# Fitting a nanobody to a helix and a strand edge on a DegV family protein

How do you bind a surface that mixes greasy side chains, acidic groups and an exposed β-strand backbone? Burying any polar group there costs it its water, so a binder has to supply replacement partners while also matching the shape. That is the problem posed by this domain-sized sequence of a DegV family protein from Anaerolineae. All structures and outcomes here come from prediction, and none from experiment.

Target: MELVNSIRTRKKTIDRMLQLVEDGIGGRSPVRISVFHALANETAEELIGIALARFSPIECILSEISPVVGSHVGPGTVAIAYQAGG

Starting nanobody: QVQLVESGGGLVQAGGSLRLSCAASRRISSLYGMAWFRQAPGKEREFVAKIKWSDGSTTYGDSVKGRFTISRDKGKNTVYLQMDSLKPEDTAVYYCAAILGNVPPSYLRLIPYWGQGTQVTVSS

Structure prediction before any mutation:
């Protein structure tokens, strides 16, 4: 199987994820962010950089999904979780 | 309790250059990296550049690639941003961030500390 993504396509996915996070945060503080990935460290670090700019979190977690779990979700997968308000 | 001291901002003509610096007021024993962000009036804060402390690897925002260079002095816990070929669109408050990293066995815990910002104004 060959997956072809443009930089613009990945940017739109990242933008959508960040918008959902922003909506969920709803202006509350403090914010904590966790980013999980399967063999996608570069994308995950990019996502953390953008989250730092937009949400000013007090903490970020970067975690690689285990090889067992990663084989089920597929390489290149990224996910973001947040906690907002006390 | 890390405080960041930013300097080097100011007024410059389009096409000109500026060099920003940002130094921690105290030693940072677990520094993961340092980064620059910027915010123009009425706009969201934007990532500019980052440098990973351990190996010096760098990442740039698309709008500044080829014009800006981030560098570090590990001995001084200081990061620099060389800004060349400046455009009026680069006008913003530039923020330094220090990212502390705690590396437990299964994940990387990152704690950001922010500077107060320094104004950069690029006139035409």
């Amino acid at each position: 199987m060959e997956l072809v993504n443009s930089i613009r396509t990945r940017k739109k996915t990242i933008d959508r994820m960040l918008q959902l996070v922003e909506d969920g945060i709803g202006g509350r503080s403090p914010v904590r962010i966790s980013v999980f990935h399967a063999l996608a460290n570069e994308t995950a670090e990019e996502l953390i950089g953008i989250a730092l700019a937009r949400f000013s979190p007090i903490e970020c977690i970067l975690s690689e999904i285990s090889p067992v779990v990663g084989s089920h979700v597929g390489p290149g997968t990224v996910a973001i979780a947040y906690q907002a308000g006390g | 309790q890390v405080q960041l001291v930013e300097s080097g901002g100011g007024l410059v003509q389009a096409g000109g250059s500026l060099r920003l610096s940002c130094a921690a007021s105290r030693r940072i024993s677990s520094l993961y990296g340092m980064a620059w962000f910027r915010q123009a009036p009425g706009k969201e804060r934007e990532f500019v550049a980052k440098i990973k402390w351990s190996d010096g690897s760098t990442t740039y925002g698309d709008s500044v690639k080829g014009r800006f260079t981030i560098s570090r002095d590990k001995g001084k816990n200081t990061v620099y941003l060389q800004m060349d070929s400046l455009k009026p669109e680069d006008t913003a408050v530039y923020y330094c961030a220090a990212i502390l990293g705690n590396v437990p066995p299964s994940y990387l815990r990152l704690i950001p500390y922010w500077g107060q910002g320094t104004q950069v104004t690029v006139s035409s």

Numbering is sequential along each chain, not Kabat or IMGT. Each design is made from, and compared with, the best one so far, which I call the parent.

At the start, binder Leu108 and Leu110 in CDR3 pair their backbones with target Leu62 and Cys60. Binder Phe37, Pro112 and Trp114 cover Leu52 on the target helix, while binder Lys50 and Arg109 form salt bridges with target Glu45 and Glu59, respectively.

## Ile111→Leu and Pro112→Val

This design is predicted to engage the target less strongly than the parent. In CDR3, Leu111 keeps the contact with target Glu59. Val112 still covers target Leu52 and adds packing and a backbone hydrogen bond with Ile58. Elsewhere, binder Lys50 loses its salt bridge to target Glu45 and binder Tyr107 leaves target Ile61, which may outweigh the gains.

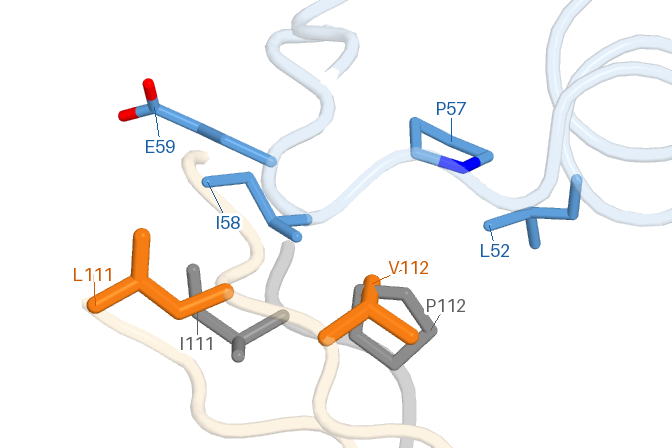
Pro112→Val and Ile111→Leu by target Leu52, Pro57, Ile58 and Glu59, with old side chains gray, new ones orange and target residues blue. The close-ups each come from a single predicted structure, whose polar contacts are dashed; the discussion ignores those that don't recur across predictions.

## Lys50→Tyr and Leu110→Ile

The modelled grip loosens sharply, and no reliable pose emerges. Tyrosine cannot reproduce the salt bridge from CDR2 Lys50 to target Glu45. Isoleucine branches closer to the backbone than Leu110, which sits against target Ile48 and Cys60. Either replacement could be responsible.

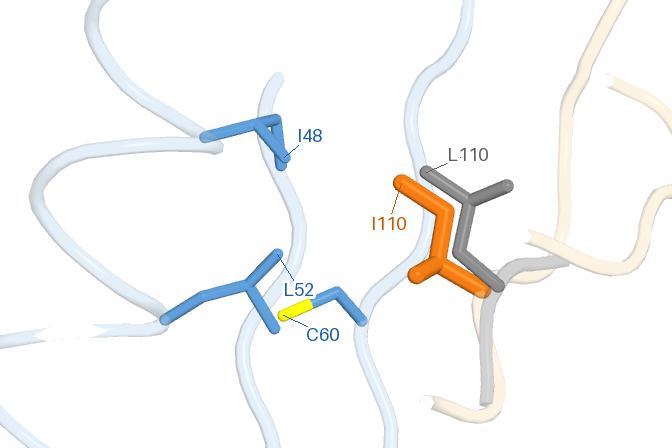
Leu110→Ile with target Ile48, Leu52 and Cys60.

## Leu108→Phe and Arg109→Lys

Affinity is estimated to be far below the parent's, with no dependable placement of the binder. Both positions lie along the target strand, Leu108 against Leu62 and Arg109 against Glu59 and Ile61. Lysine preserves the charge, so the bulkier ring is a plausible suspect, but this pair cannot establish that.

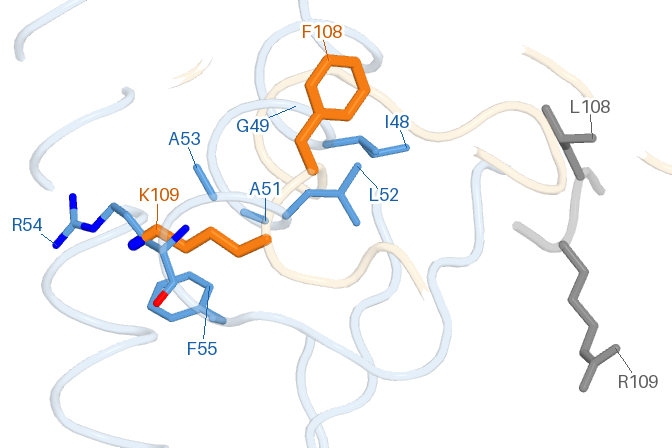
Arg109→Lys and Leu108→Phe laid onto the parent's pose, with target Ile48, Gly49, Leu52 and Ala53 among the residues drawn.

## Pro104→Gly

The variant is predicted to bind more strongly and becomes the parent. Neither residue at this CDR3 position makes lasting contact with the target. Nearby, binder Ser106 gains a backbone hydrogen bond with target Glu64, although Tyr107 and Leu108 lose packing on target Ile61 and Leu62. Removing the proline ring may let the loop settle more comfortably along the strand.

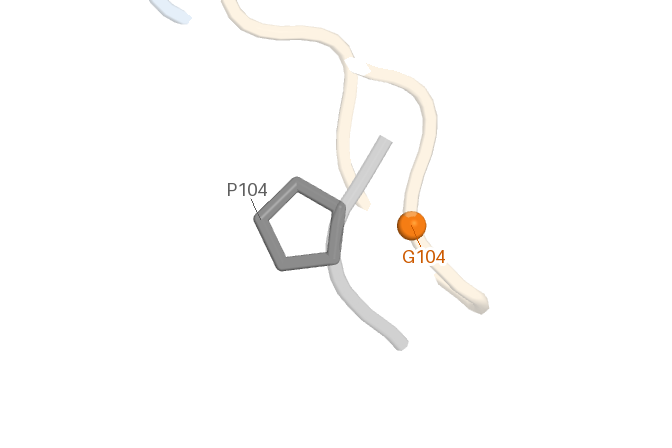
Pro104→Gly, with no target residue near enough to draw.

## Tyr107→Trp and Leu108→Phe

The computed grip loosens. Binder Tyr107 only grazes the target strand in the parent, whereas Trp107 rests against Ile61 and Ser63. Phe108 retains the backbone bond to target Leu62, and binder Tyr32 gains a hydrogen bond to target Glu45. These contacts do not explain the decline.

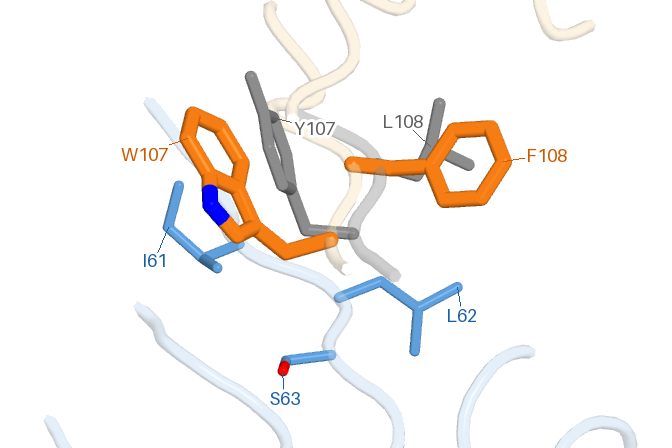
Leu108→Phe and Tyr107→Trp with target Ile61, Leu62 and Ser63.

## Arg109→Ser and Pro112→Glu

Estimated affinity falls far below the parent's, and the pose is uncertain. Serine lacks the reach and charge that binder Arg109 offers target Glu59 and Ile61. Glutamate at 112 puts a charge where proline covers the nonpolar target Leu52. Both look costly, though their effects cannot be separated.

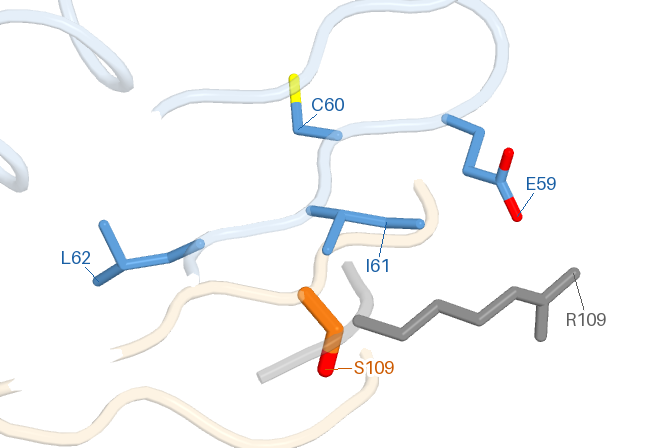
Arg109→Ser laid onto the parent's pose, with target Glu59, Cys60, Ile61 and Leu62.

## Ile99→Val and Leu108→Trp

This design is predicted to engage much less strongly, without a convincing pose. Valine shortens a CDR3 side chain that only brushes target Leu52. Tryptophan adds considerable bulk where the binder backbone pairs with target Leu62. All the aromatic replacements at 108 so far accompany a decline, which suggests a poor fit, although each has a second replacement alongside.

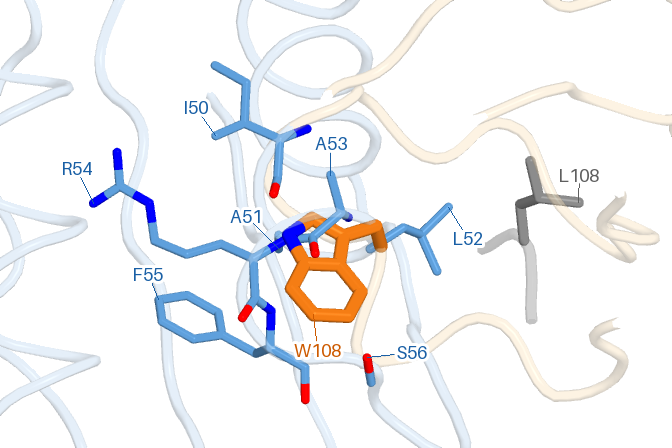
Leu108→Trp laid onto the parent's pose, near target residues Ile50 through Ser56.

## Arg109→Ile and Leu110→Phe

The predicted grip loosens greatly, leaving no trustworthy bound structure. Isoleucine gives up the binder's salt bridge to target Glu59. Next door, phenylalanine may crowd the spot where the backbone of Leu110 bonds to target Cys60.

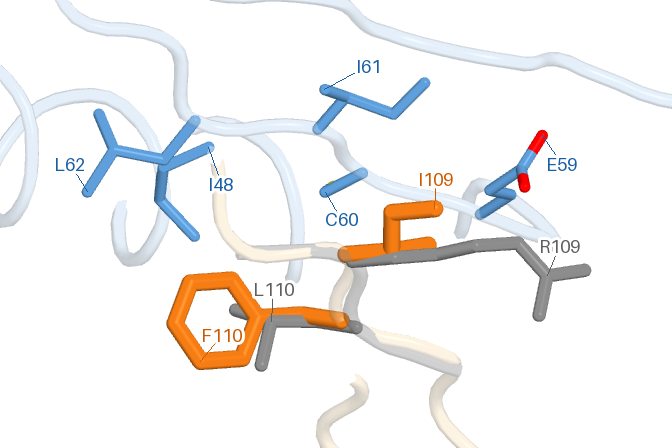
Leu110→Phe and Arg109→Ile with target Ile48 and Glu59 through Leu62.

## Arg109→Met and Ile111→Val

Affinity is estimated to be much lower than the parent's, again without a reliable pose. Both original binder residues lie against target Glu59. Methionine offers a long chain for packing but no charge, and valine trims the neighbouring contact. The lost salt bridge is a likely contributor.

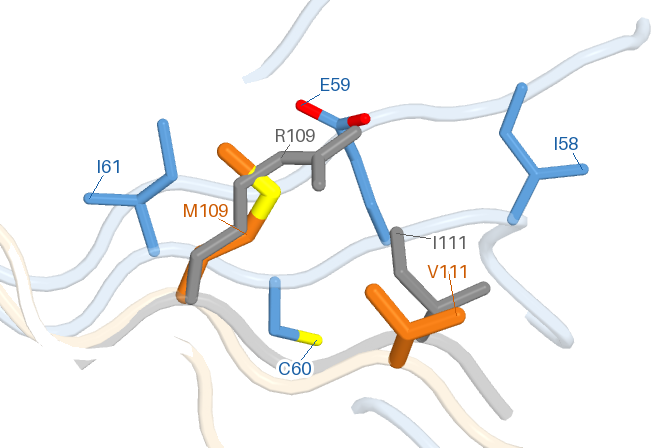
Arg109→Met and Ile111→Val with target Ile58, Glu59, Cys60 and Ile61.

## Gly101→Leu

The variant is predicted to engage about as strongly as the parent, and is not kept. This CDR3 position has no persistent target contact either way. Binder Tyr32 and Lys52 pick up target Glu45, and binder Tyr107 regains target Ile61. Meanwhile, the binder's Glu44 and Ser106 lose their bonds to target Arg54 and Glu64. The gains and losses may simply cancel.

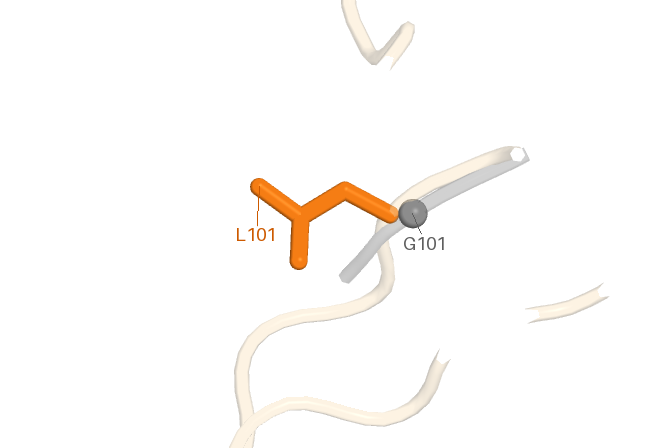
Gly101→Leu, with no target residue within drawing distance.

## Asp55→Gly and Asn102→Lys

The modelled grip tightens, and both replacements carry forward. Neither position, in CDR2 and CDR3 respectively, steadily touches the target. Binder Lys52 gains a salt bridge and Tyr32 a hydrogen bond with target Glu45, while binder Tyr107 packs against target Ile61. The Ser106 bond to target Glu64 and the Ile111 contact with target Glu59 disappear.

Since Gly101→Leu makes similar gains without benefit, those contacts are probably not the whole explanation. A more positive binder may suit this acidic site.

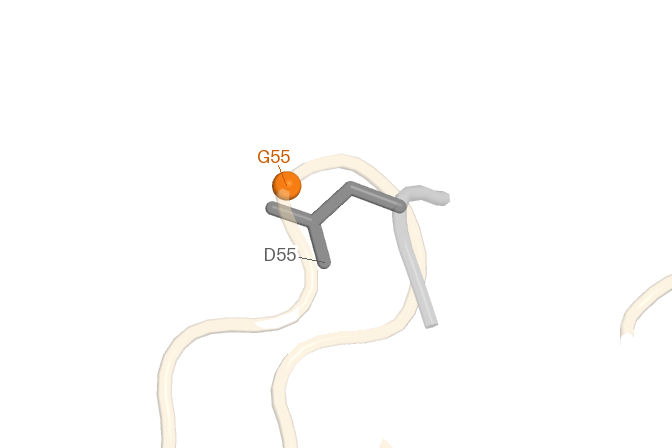
Asp55→Gly, with no target residue close enough to show.

## Gly55→Asp and Ser106→Asn

Estimated affinity is close to the parent's, so the parent stays. Binder Asn106 keeps serine's backbone hydrogen bond to target Ser63. The restored Asp55 stays clear of the target, but binder Lys52 loses its bridge to target Glu45, while binder Ile111 returns to target Glu59. Aspartate at 55 appears tolerable, at least alongside Asn106.

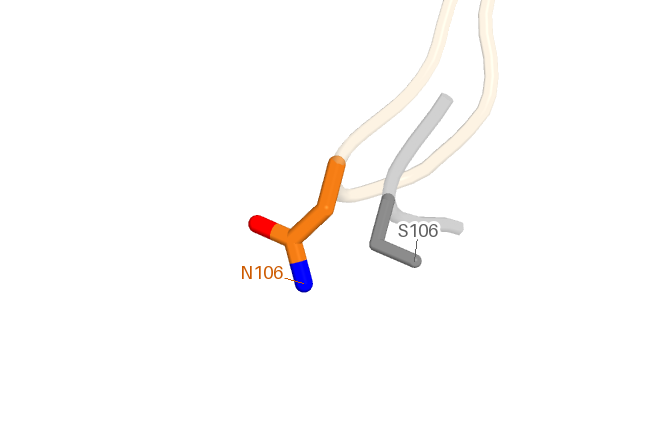
Ser106→Asn, with no target residue near enough to appear.

## Ser106→Asn and Leu108→Ile

This design is predicted to engage more strongly and becomes the parent, with both replacements. The binder's backbone bonds to target Ser63 and Leu62 persist. Ile108 gives up leucine's packing on Leu62, while binder Ile99 settles against target Leu52. Isoleucine's β-branched side chain favors an extended backbone and may steady the strand pairing, but it is not tested without Asn106.

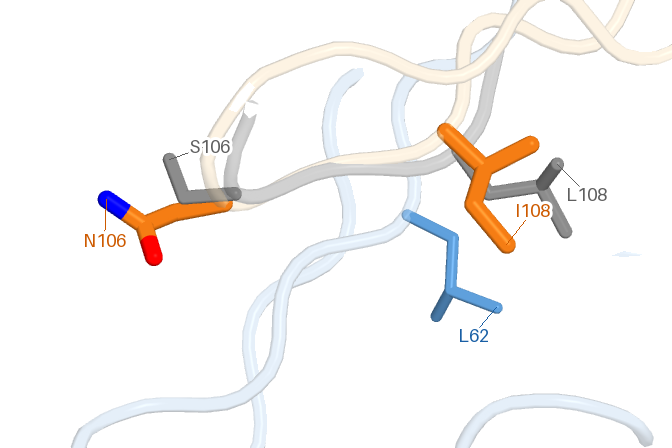
Leu108→Ile and Ser106→Asn with target Leu62.

## Lys50→Met and Leu110→Arg

The computed grip loosens severely. Binder Lys50 touches target Glu45 and Gly49 and bonds to both the carboxylate and backbone of Glu45, whereas Met50 holds no steady contact. Arg110 stays paired with target Cys60 but leaves Ile48. The pose shifts, taking binder Phe47 off target Gly49 and Ile50, and binder Thr59 off target Glu46. Removing a matched charge while adding one at a greasy spot plausibly unseats the binder from the helix.

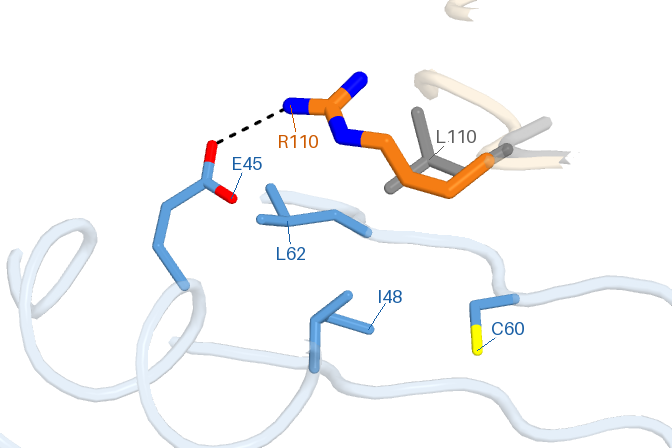
Leu110→Arg with target Glu45, Ile48, Cys60 and Leu62.

## Arg109→Lys

Affinity is estimated to be close to the parent's, and Arg109 stays. Binder Lys109 reproduces both the packing on target Glu59 and Ile61 and the salt bridge to Glu59. A long, positive side chain seems sufficient. That points toward Phe108 in the earlier Leu108→Phe and Arg109→Lys design, although the parent differs there.

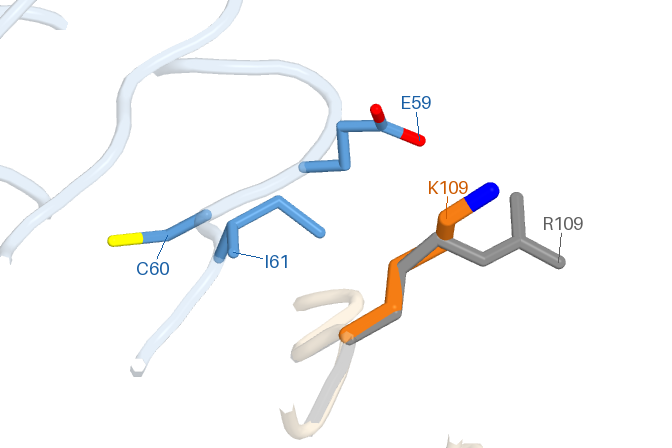
Arg109→Lys with target Glu59, Cys60 and Ile61.

## Arg109→His and Leu110→Ile

The variant is predicted to engage far less strongly. Binder His109 still lies against target Glu59 and Ile61, but a hydrogen bond replaces the salt bridge, as expected of a mostly neutral side chain. Ile110 keeps leucine's contacts with target Ile48 and Cys60. The missing charge is the visible difference, yet both designs containing Ile110 fare badly, so its shape may matter too.

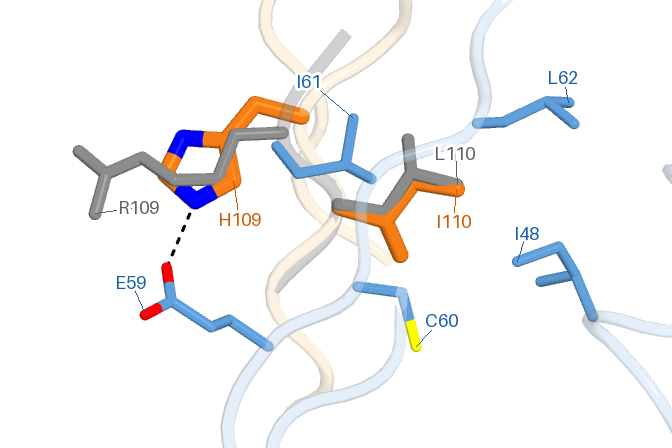
Leu110→Ile and Arg109→His with target Ile48 and Glu59 through Leu62.

## Tyr107→Asp and Leu110→Ala

The predicted grip loosens drastically, and no credible pose remains. Aspartate swaps the binder's ring over target Ile61 and Ser63 for a negative charge near an acidic strand. Alanine is probably too short to reach target Ile48 as Leu110 does. Either loss could be enough.

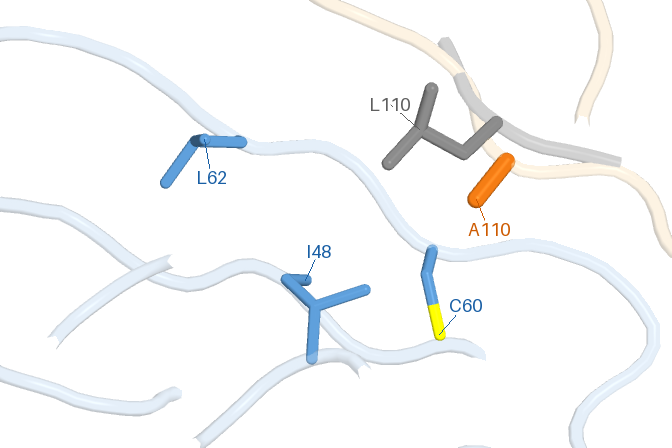
Leu110→Ala with target Ile48, Cys60 and Leu62.

## What the predictions favor at this site

The best design overall carries Asp55→Gly, Asn102→Lys, Pro104→Gly, Ser106→Asn and Leu108→Ile. It is predicted to bind far better than the starting nanobody, with a confidently modelled interface.

Final nanobody: QVQLVESGGGLVQAGGSLRLSCAASRRISSLYGMAWFRQAPGKEREFVAKIKWSGGSTTYGDSVKGRFTISRDKGKNTVYLQMDSLKPEDTAVYYCAAILGKVGPNYIRLIPYWGQGTQVTVSS

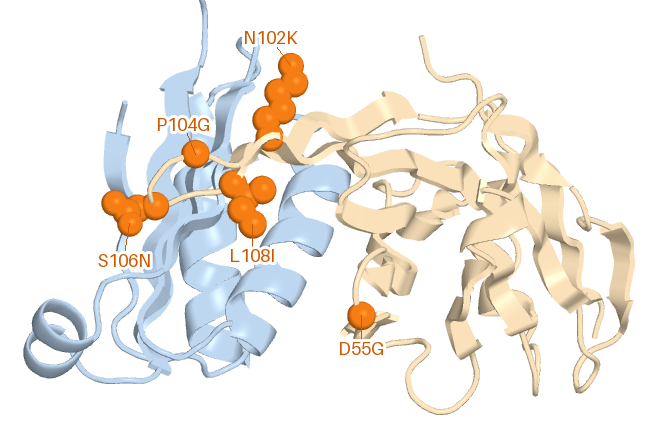
The final complex, with the target pale blue, the binder pale orange and side chains that differ from the start as orange spheres.

Along the target strand, the predictions favor backbone hydrogen bonds from binder positions 106, 108 and 110 to Ser63, Leu62 and Cys60. They favor tyrosine at 107 over target Ile61, an aliphatic residue at 108, and arginine or lysine at 109 for target Glu59. Leucine at 110, against target Ile48, is worth keeping: every design replacing it fares far worse, though always with another replacement present.

On the helix, the favored design meets target Glu45 with binder Lys50, Lys52 and Tyr32. Binder Phe37, Ile99, Pro112 and Trp114 give target Leu52 nonpolar cover, and binder Phe47 lies over target Gly49 and Ile50. At the rim, binder Asp62 forms a salt bridge with target Lys11.

The predictions argue against large rings at binder position 108, uncharged residues at 50 or 109, and charges at 107, 110 or 112, with the caveat that this evidence comes from paired replacements. They favor preserving those anchors and tuning the loops around them, as with glycine at 104.